# Minibinder mutations against the inhibitor of vertebrate lysozyme from Amantichitinum ursilacus

Target sequence: MNRPRIIMTSLLFAASAFCLADNNPLVGQFGHDFTQRKDEPVWEIKKDGAQYQLRSVAPGETAQAAHSLSDAERRKFWQTMSWPEDTSAAAQCVGDSEHMLCFVPAATRQKIDWLKSNKSDYFYYDQAAGVMQAQKVAH

Starting binder, 71 residues: MEITEENGILIVRFKLKDIDGKIVPAVIRIKPLKDGTYEYNAEVDGKPKMKAKIPEANEYSISKIIEYLAL

Predicted complex (target, then binder):
């Protein structure tokens, strides 16, 4: 039951400062385009304060701690993949060296052979399975 | 599941159940690269589905690729 708060302290309508918190493009649920149910999530990124969690729906997987990758970590991943070094700066990634979800803008994707045919700005990396196109889903 | 090797390319053939319950063939082809990593291509029912570069290609890698293809 929603009871309107007492407003006599004006307040806080500073609610506007809190309500303007940026949406994090890496937080949410993500699917990939080769499943039969394209709207079903395969991966999920949650954020609680400064902490991230990454979950995969693959059998045997549980939620695990994740972090925003530093520039150095992202460059090391790019080097491992032999992607052009100057394309890493435009990307944002959450995870670790074995599992990560990344956002790469379309203009940058076109410079990376593995990504240029993707229709989504997102990819998921699983060290065992490589780089997979991901798409953010509405759920 | 059948695993063979042709011209240095590891070929994994198996079956998947699609959303309608139909059993369809699938193939993963894994090629070593000069930098010591691997590239694979996966097809399901004759259609390309996944292509990726992976640092190592072992039984765990194959099982994870199959898990993703089965989703």
């Amino acid at each position: 039951m929603n009871r309107p708060r007492i407003i006599m302290t004006s307040l806080l309508f500073a609610a506007s400062a809190f309500c303007l918190a940026d949406n994090n493009p890496l937080v949410g649920q993500f699917g990939h385009d080769f499943t039969q149910r394209k709207d079903e999530p395969v991966w999920e990124i949650k954020k609680d304060g400064a902490q991230y969690q990454l979950r995969s729906v693959a059998p045997g997987e549980t939620a695990q701690a994740a972090h925003s990758l530093s520039d150095a970590e992202r460059r090391k991943f790019w080097q491992t993949m032999s992607w052009p070094e100057d394309t890493s700066a435009a990307a944002q990634c959450v995870g670790d060296s074995e599992h990560m979800l990344c956002f790469v803008p379309a203009a940058t994707r076109q410079k990376i052979d593995w990504l240029k045919s993707n229709k989504s700005d997102y990819f998921y990396y699983d060290q065992a399975a490589g780089v997979m196109q991901a798409q953010k889903v509405a759920h | 599941m059948e695993i063979t090797e042709e011209n240095g390319i590891l070929i994994v053939r198996f079956k998947l159940k699609d959303i309608d319950g139909k059993i369809v063939p699938a193939v993963i082809r894994i090629k070593p690269l000069k930098d010591g990593t691997y590239e694979y291509n996966a097809e399901v029912d004759g259609k390309p589905k996944m292509k990726a570069k992976i640092p190592e290609a072992n039984e765990y890698s194959i099982s994870k690729i199959i898990e993703y293809l089965a989703l």

The site centers on the target's Y124 to M132 segment, flanked by F34, V42 and W43 on one side and M81 and W114 on the other. The binder meets it mainly with its fifth strand and its helix. All structures and outcomes here come from computational modelling of the interface, not from measurement. Mutations are always in the binder, and each variant is built on, and compared with, the best design so far.

## E67M and Y68N

In the helix, E67 grazes target A58 and P59. Y68 nestles among target V42, W43, D126, A129 and M132, hydrogen-bonding to D126. The variant underperforms badly in silico, and no reliable bound arrangement emerges. Asparagine is probably too small and polar to replace the ring.

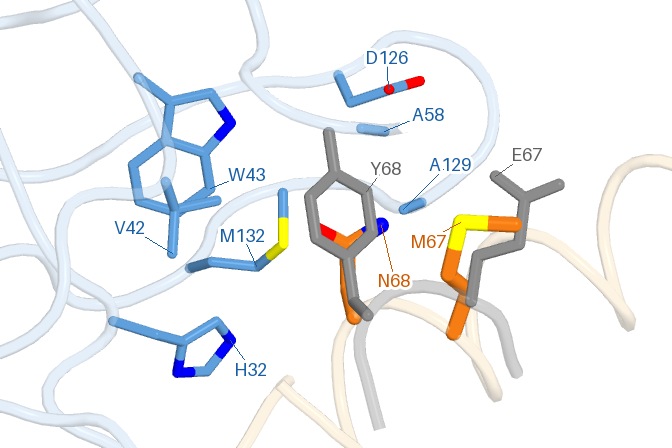
Y68N and E67M near target W43, A58 and D126, with old side chains gray, new ones orange and target residues blue. Each close-up shows one of several predicted models, with close polar atoms joined by dashes; a bond that most other predictions lack is treated as absent in the text.

## A52F and L69Y

A52, on the fifth strand, rests against target G130, while L69 in the helix just reaches target F34. Predicted binding is weaker. The binder's placement is uncertain, but phenylalanine may be too bulky so near the target backbone.

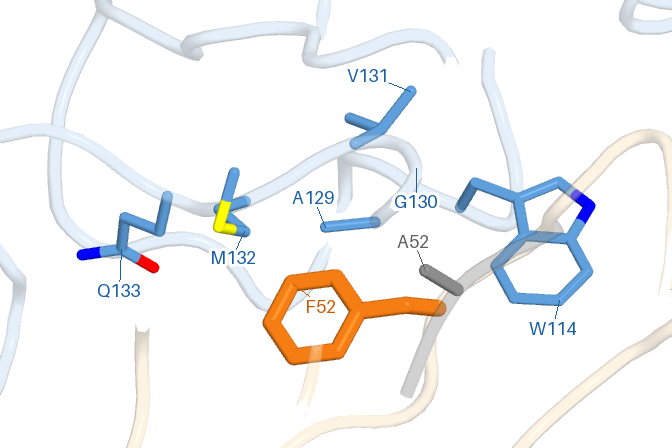
A52F beside target W114, G130 and M132.

## I19L and K49Y

Loop residue I19 lies against target Q36 and R37, and K49 on the fifth strand against target F34. The calculation disfavors the pair. L19 keeps both neighbors, Y49 spreads over target F34, T35 and Q36, and binder K64 reaches target D126. These contacts do not explain the decline.

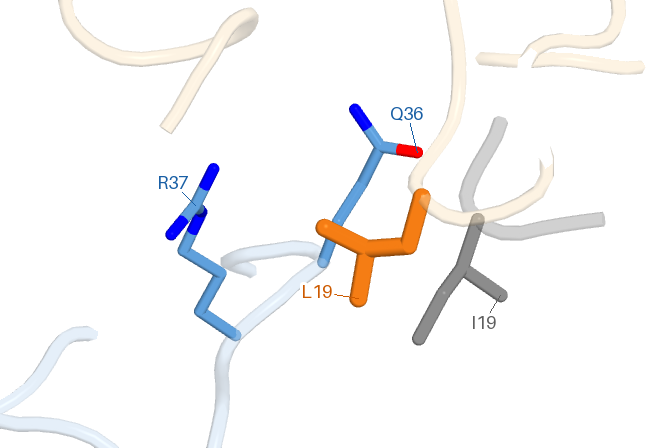
I19L beside target Q36 and R37.

## I19D and A52L

An acid replaces I19 next to target Q36 and R37, and A52 grows next to target G130. Predicted affinity falls. D19 forms a salt bridge with R37 and L52 touches target M132, but binder Y40 loses its packing and hydrogen bond with target A129. Bulk at 52 may push the chains apart.

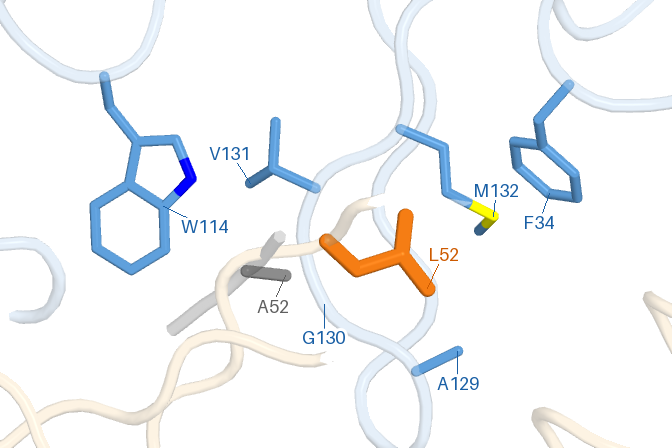
A52L near target A129, G130 and M132.

## K53R and I54M

On the fifth strand, K53 lies against target M81 and W114, hydrogen-bonding to the M81 backbone and to target S82. I54 touches target A129. Predicted binding is much stronger, and both mutations are carried forward.

R53 stays on W114, forms a salt bridge with target D113 and makes a backbone-to-backbone hydrogen bond with target V131. M54 remains on A129. Nearby packing shifts, with binder M50 reaching target H32 and binder K51 leaving W114. Better strand pairing may underlie the gain, though this variant cannot separate the two mutations.

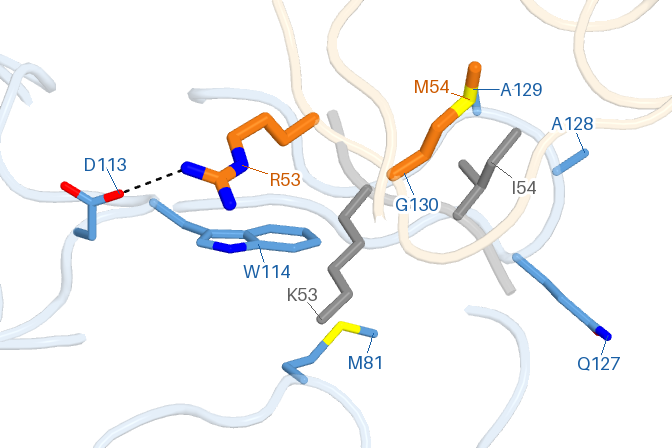
K53R and I54M with target M81, D113, W114 and A129.

## P55Y and E67A

P55, in the loop after the fifth strand, sits against target M81 and W114, while E67 has no persistent partner. This variant underperforms in silico. Y55 keeps that packing and hydrogen-bonds to the M81 backbone, and A67 stays free. The contacts offer no explanation, although losing proline's rigidity could carry a cost.

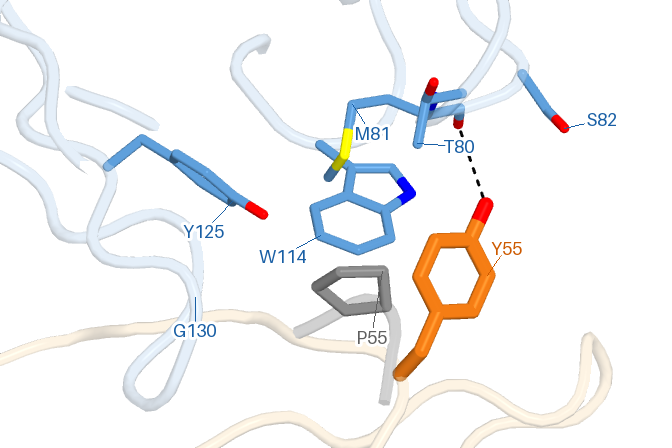
P55Y near target T80, M81 and W114.

## D18N and R53V

D18, on the second strand, brushes target Q36. R53 engages target D113, W114 and the V131 backbone. Predicted affinity falls steeply, leaving no trustworthy model of the complex. Short, uncharged valine probably cannot stand in for a long basic side chain lying across W114.

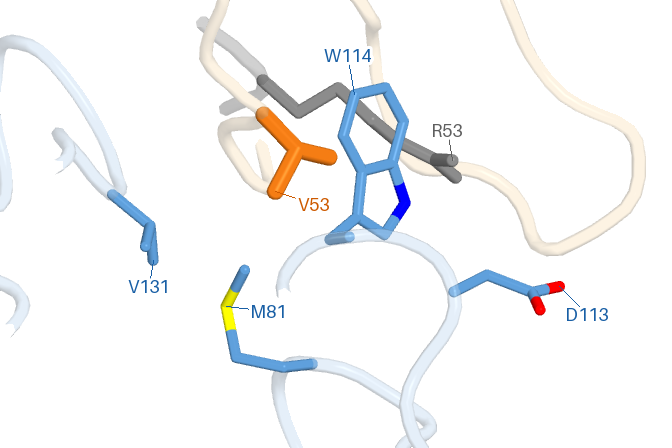
R53V among target M81, D113, W114 and V131.

## S61F and Y68I

Both positions are in the helix: S61 hydrogen-bonds to the target's A128 backbone, and Y68 occupies the pocket around target W43, D126 and M132. The calculation strongly disfavors the variant and cannot place it reliably. Both hydroxyl groups disappear, along with the ring at 68, so either mutation could be responsible.

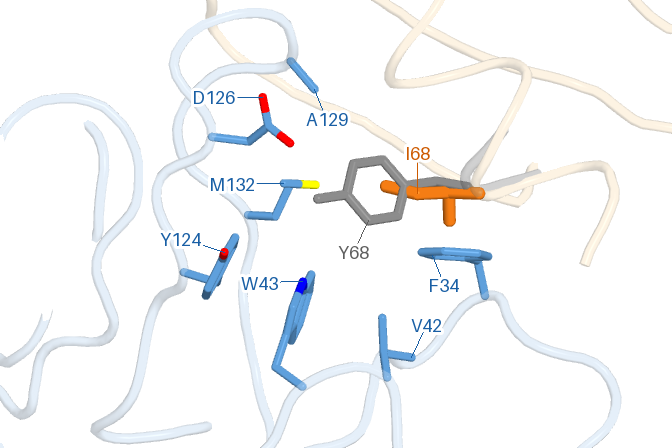
Y68I, with the variant laid onto the earlier design's pose, near target W43, D126 and M132.

## A52G and R53K

A52 now only skims target V131 and M132. R53, which pairs with target D113 and lies on target W114, reverts to lysine. The variant outperforms the best design so far in silico, and both mutations are kept.

G52 makes little contact. K53 gives up the salt bridge but regains its packing and hydrogen bond with target M81, while retaining W114 and the V131 backbone bond. Binder K51 picks up target W114 and S117, and binder D35 meets target S82. Glycine may let the strand settle more comfortably, consistent with the setbacks for phenylalanine and leucine there.

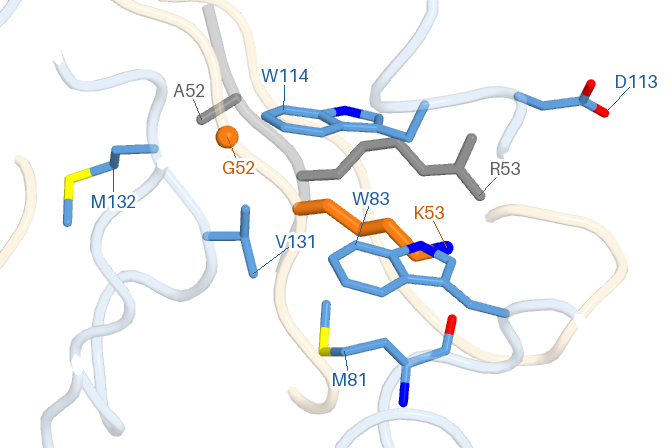
R53K and A52G with target M81, D113, W114 and V131.

## D18N and P55A

D18 makes glancing contact with target Q36, and P55 now rests on target T80. Predicted binding is essentially unchanged, so neither mutation is adopted. N18 stays peripheral and A55 makes only faint contact. Binder K53 loses its hydrogen bond to target M81, while binder T37 gains packing there. Tolerance of D18N here suggests that R53V drove the earlier drop.

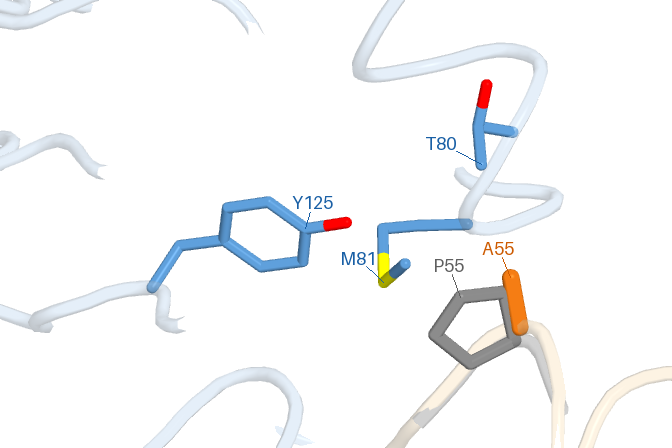
P55A near target T80, M81 and Y125.

## Y40F and Y68A

Y40, on the fourth strand, hydrogen-bonds to the target's A129 backbone, and Y68 bonds to target D126 from its pocket. Predicted binding is far weaker, with no dependable docking geometry. Alanine presumably leaves the pocket empty, and any separate cost of removing the Y40 hydroxyl is unknown.

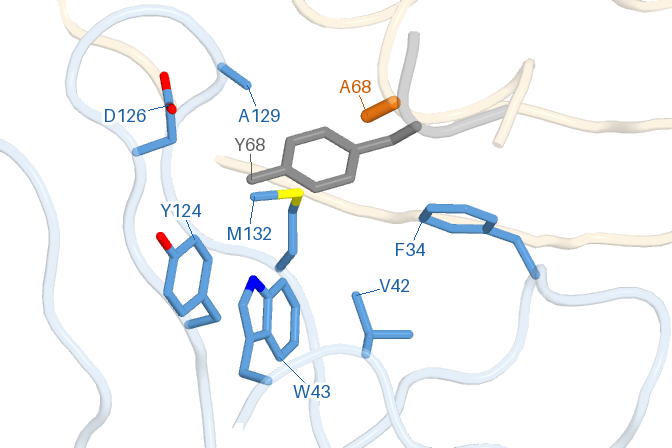
Y68A among target V42, W43, D126 and M132.

## D35M and Y68W

Loop residue D35 touches target S82. Y68, packed between target W43, D126, A129 and their neighbors, receives a larger ring. The variant underperforms by a wide margin in silico.

M35 still touches S82. W68 contacts target V42, W43, A58, Y124 and M132 but lacks the D126 hydrogen bond, and binder K64 comes away from D126 and A129. An aromatic ring alone appears insufficient, with tyrosine's size and hydroxyl probably suiting this pocket better.

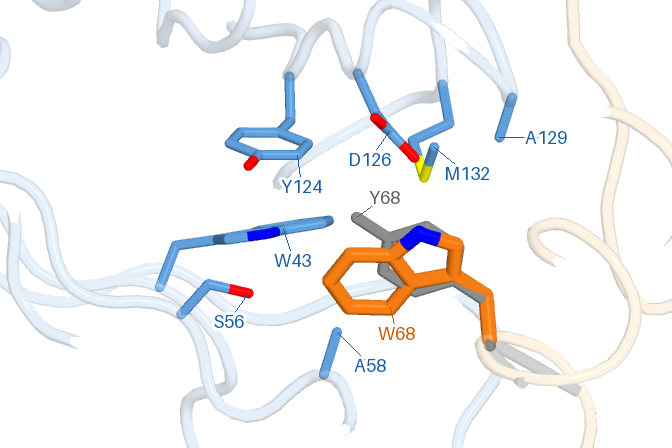
Y68W near target W43, A58, Y124 and D126.

## I19T and E67D

I19 lies against target Q36 and R37, with a backbone hydrogen bond to Q36. E67 sits at the fringe of target A58 and P59. Predicted affinity holds about level, and the best design so far stands. T19 hardly reaches Q36, D67 has no lasting contact, and binder K64 gains a salt bridge with target D126. Either the lost contacts matter little or the bridge offsets them.

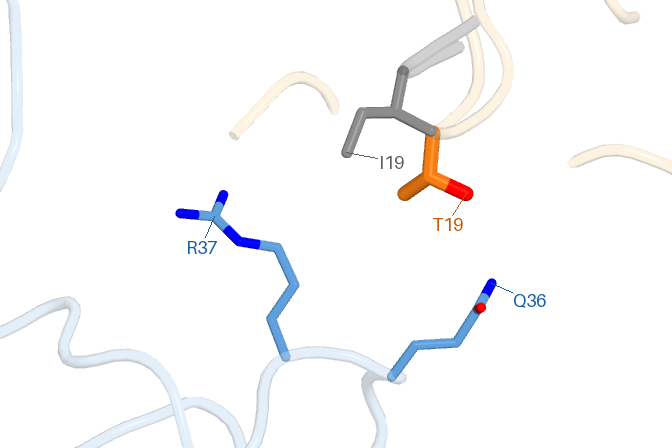
I19T beside target Q36 and R37.

## M50Q and Y68V

M50, on the fifth strand, leans on target H32 and M132, next to the pocket that Y68 fills. This pair is heavily disfavored by the calculation. Q50 keeps M132 and hydrogen-bonds to H32, whereas V68 retains only M132 of tyrosine's partners. The underfilled pocket and missing bond to target D126 are the likeliest causes.

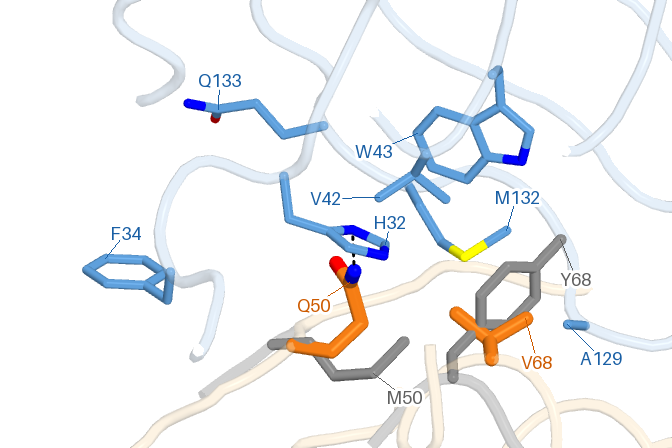
Y68V and M50Q with target H32, V42, W43 and M132.

## K51R and L71F

K51, on the fifth strand, lies on target W114 and hydrogen-bonds to target S117. The terminal L71 touches target V42 and V57. Predicted affinity falls.

R51 hydrogen-bonds to target N118 and the backbones of target W114 and Q133, and F71 extends to target A58 and P59. Meanwhile binder I19, D35 and K49 lose packing on target Q36, S82 and F34, respectively. The local gains may come at the expense of the overall fit.

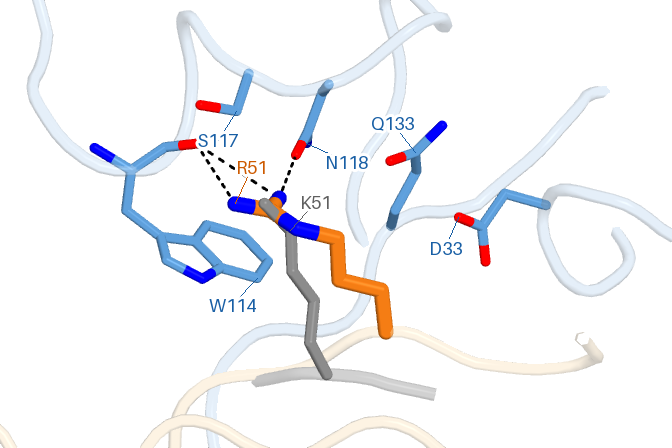
K51R near target W114, S117, N118 and Q133.

## K51R and K64Q

K51, the partner of target W114 and S117, changes this time with helix residue K64, which lies across target D126, A128 and A129. The calculation shows no clear preference, and the variant is not carried forward. R51 bonds to target N118 and the W114 backbone, while Q64 keeps only A128. Arginine seems tolerable at 51, which tentatively implicates L71F in the previous result.

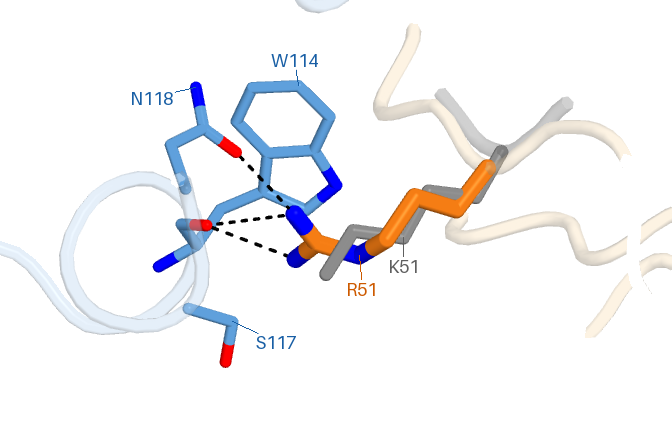
K51R with target W114, S117 and N118.

## D35H and S61A

D35 rests against target S82, and S61 hydrogen-bonds to the target's A128 backbone. Predicted binding is much weaker. Both new residues only graze those partners, binder P55 leaves target T80, and binder K64 loses target D126 and A129. The serine hydroxyl probably helps position the helix, although D35H may contribute to the loss.

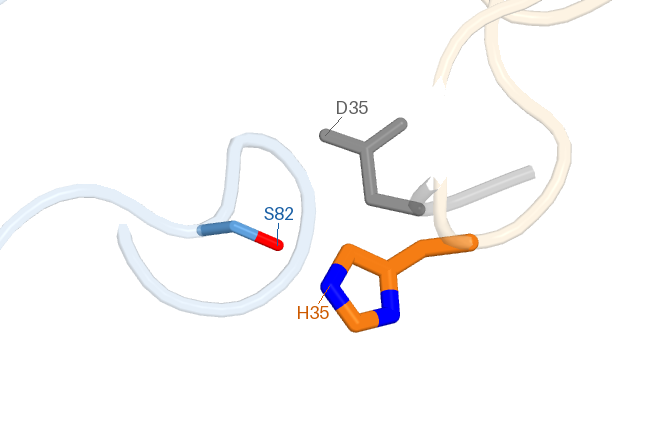
D35H beside target S82, with the old binder laid onto the new pose.

## The final design

The best design overall is the one from the A52G and R53K variant: MEITEENGILIVRFKLKDIDGKIVPAVIRIKPLKDGTYEYNAEVDGKPKMKGKMPEANEYSISKIIEYLAL

Because position 53 returns to lysine, it differs from the start only by A52G and I54M. Its predicted binding is far stronger than the starting binder's, and its interface is modelled with confidence.

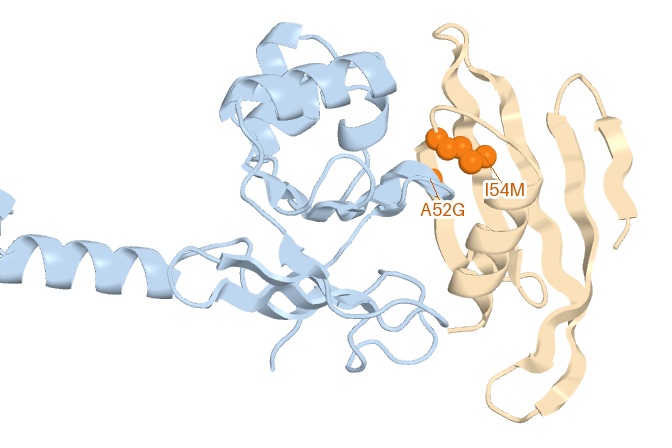
The final complex, with the target pale blue, the binder pale orange and side chains that differ from the start as orange spheres.

## What this target wants from a binder

The predictions favor tyrosine at binder position 68, with its ring among target V42, W43, A129 and M132 and a hydrogen bond to target D126. Every variant replacing it fares far worse, though each carries a second mutation. They also favor keeping binder S61 and, less certainly, Y40, whose hydroxyls reach the target backbone at A128 and A129.

On the binder's fifth strand, the preferred combination is glycine at 52, a long basic residue at 53 across target W114, and methionine at 54 against target A129, with the backbone paired to target V131. Binder positions 18 and 67 look permissive, and some substitutions at 19, 51, 55 and 64 appear tolerated.

The calculations argue against bulk at 52 and valine at 53, and more tentatively against aromatic residues at 49, 55 and 71, where variants gain contacts yet lose predicted affinity.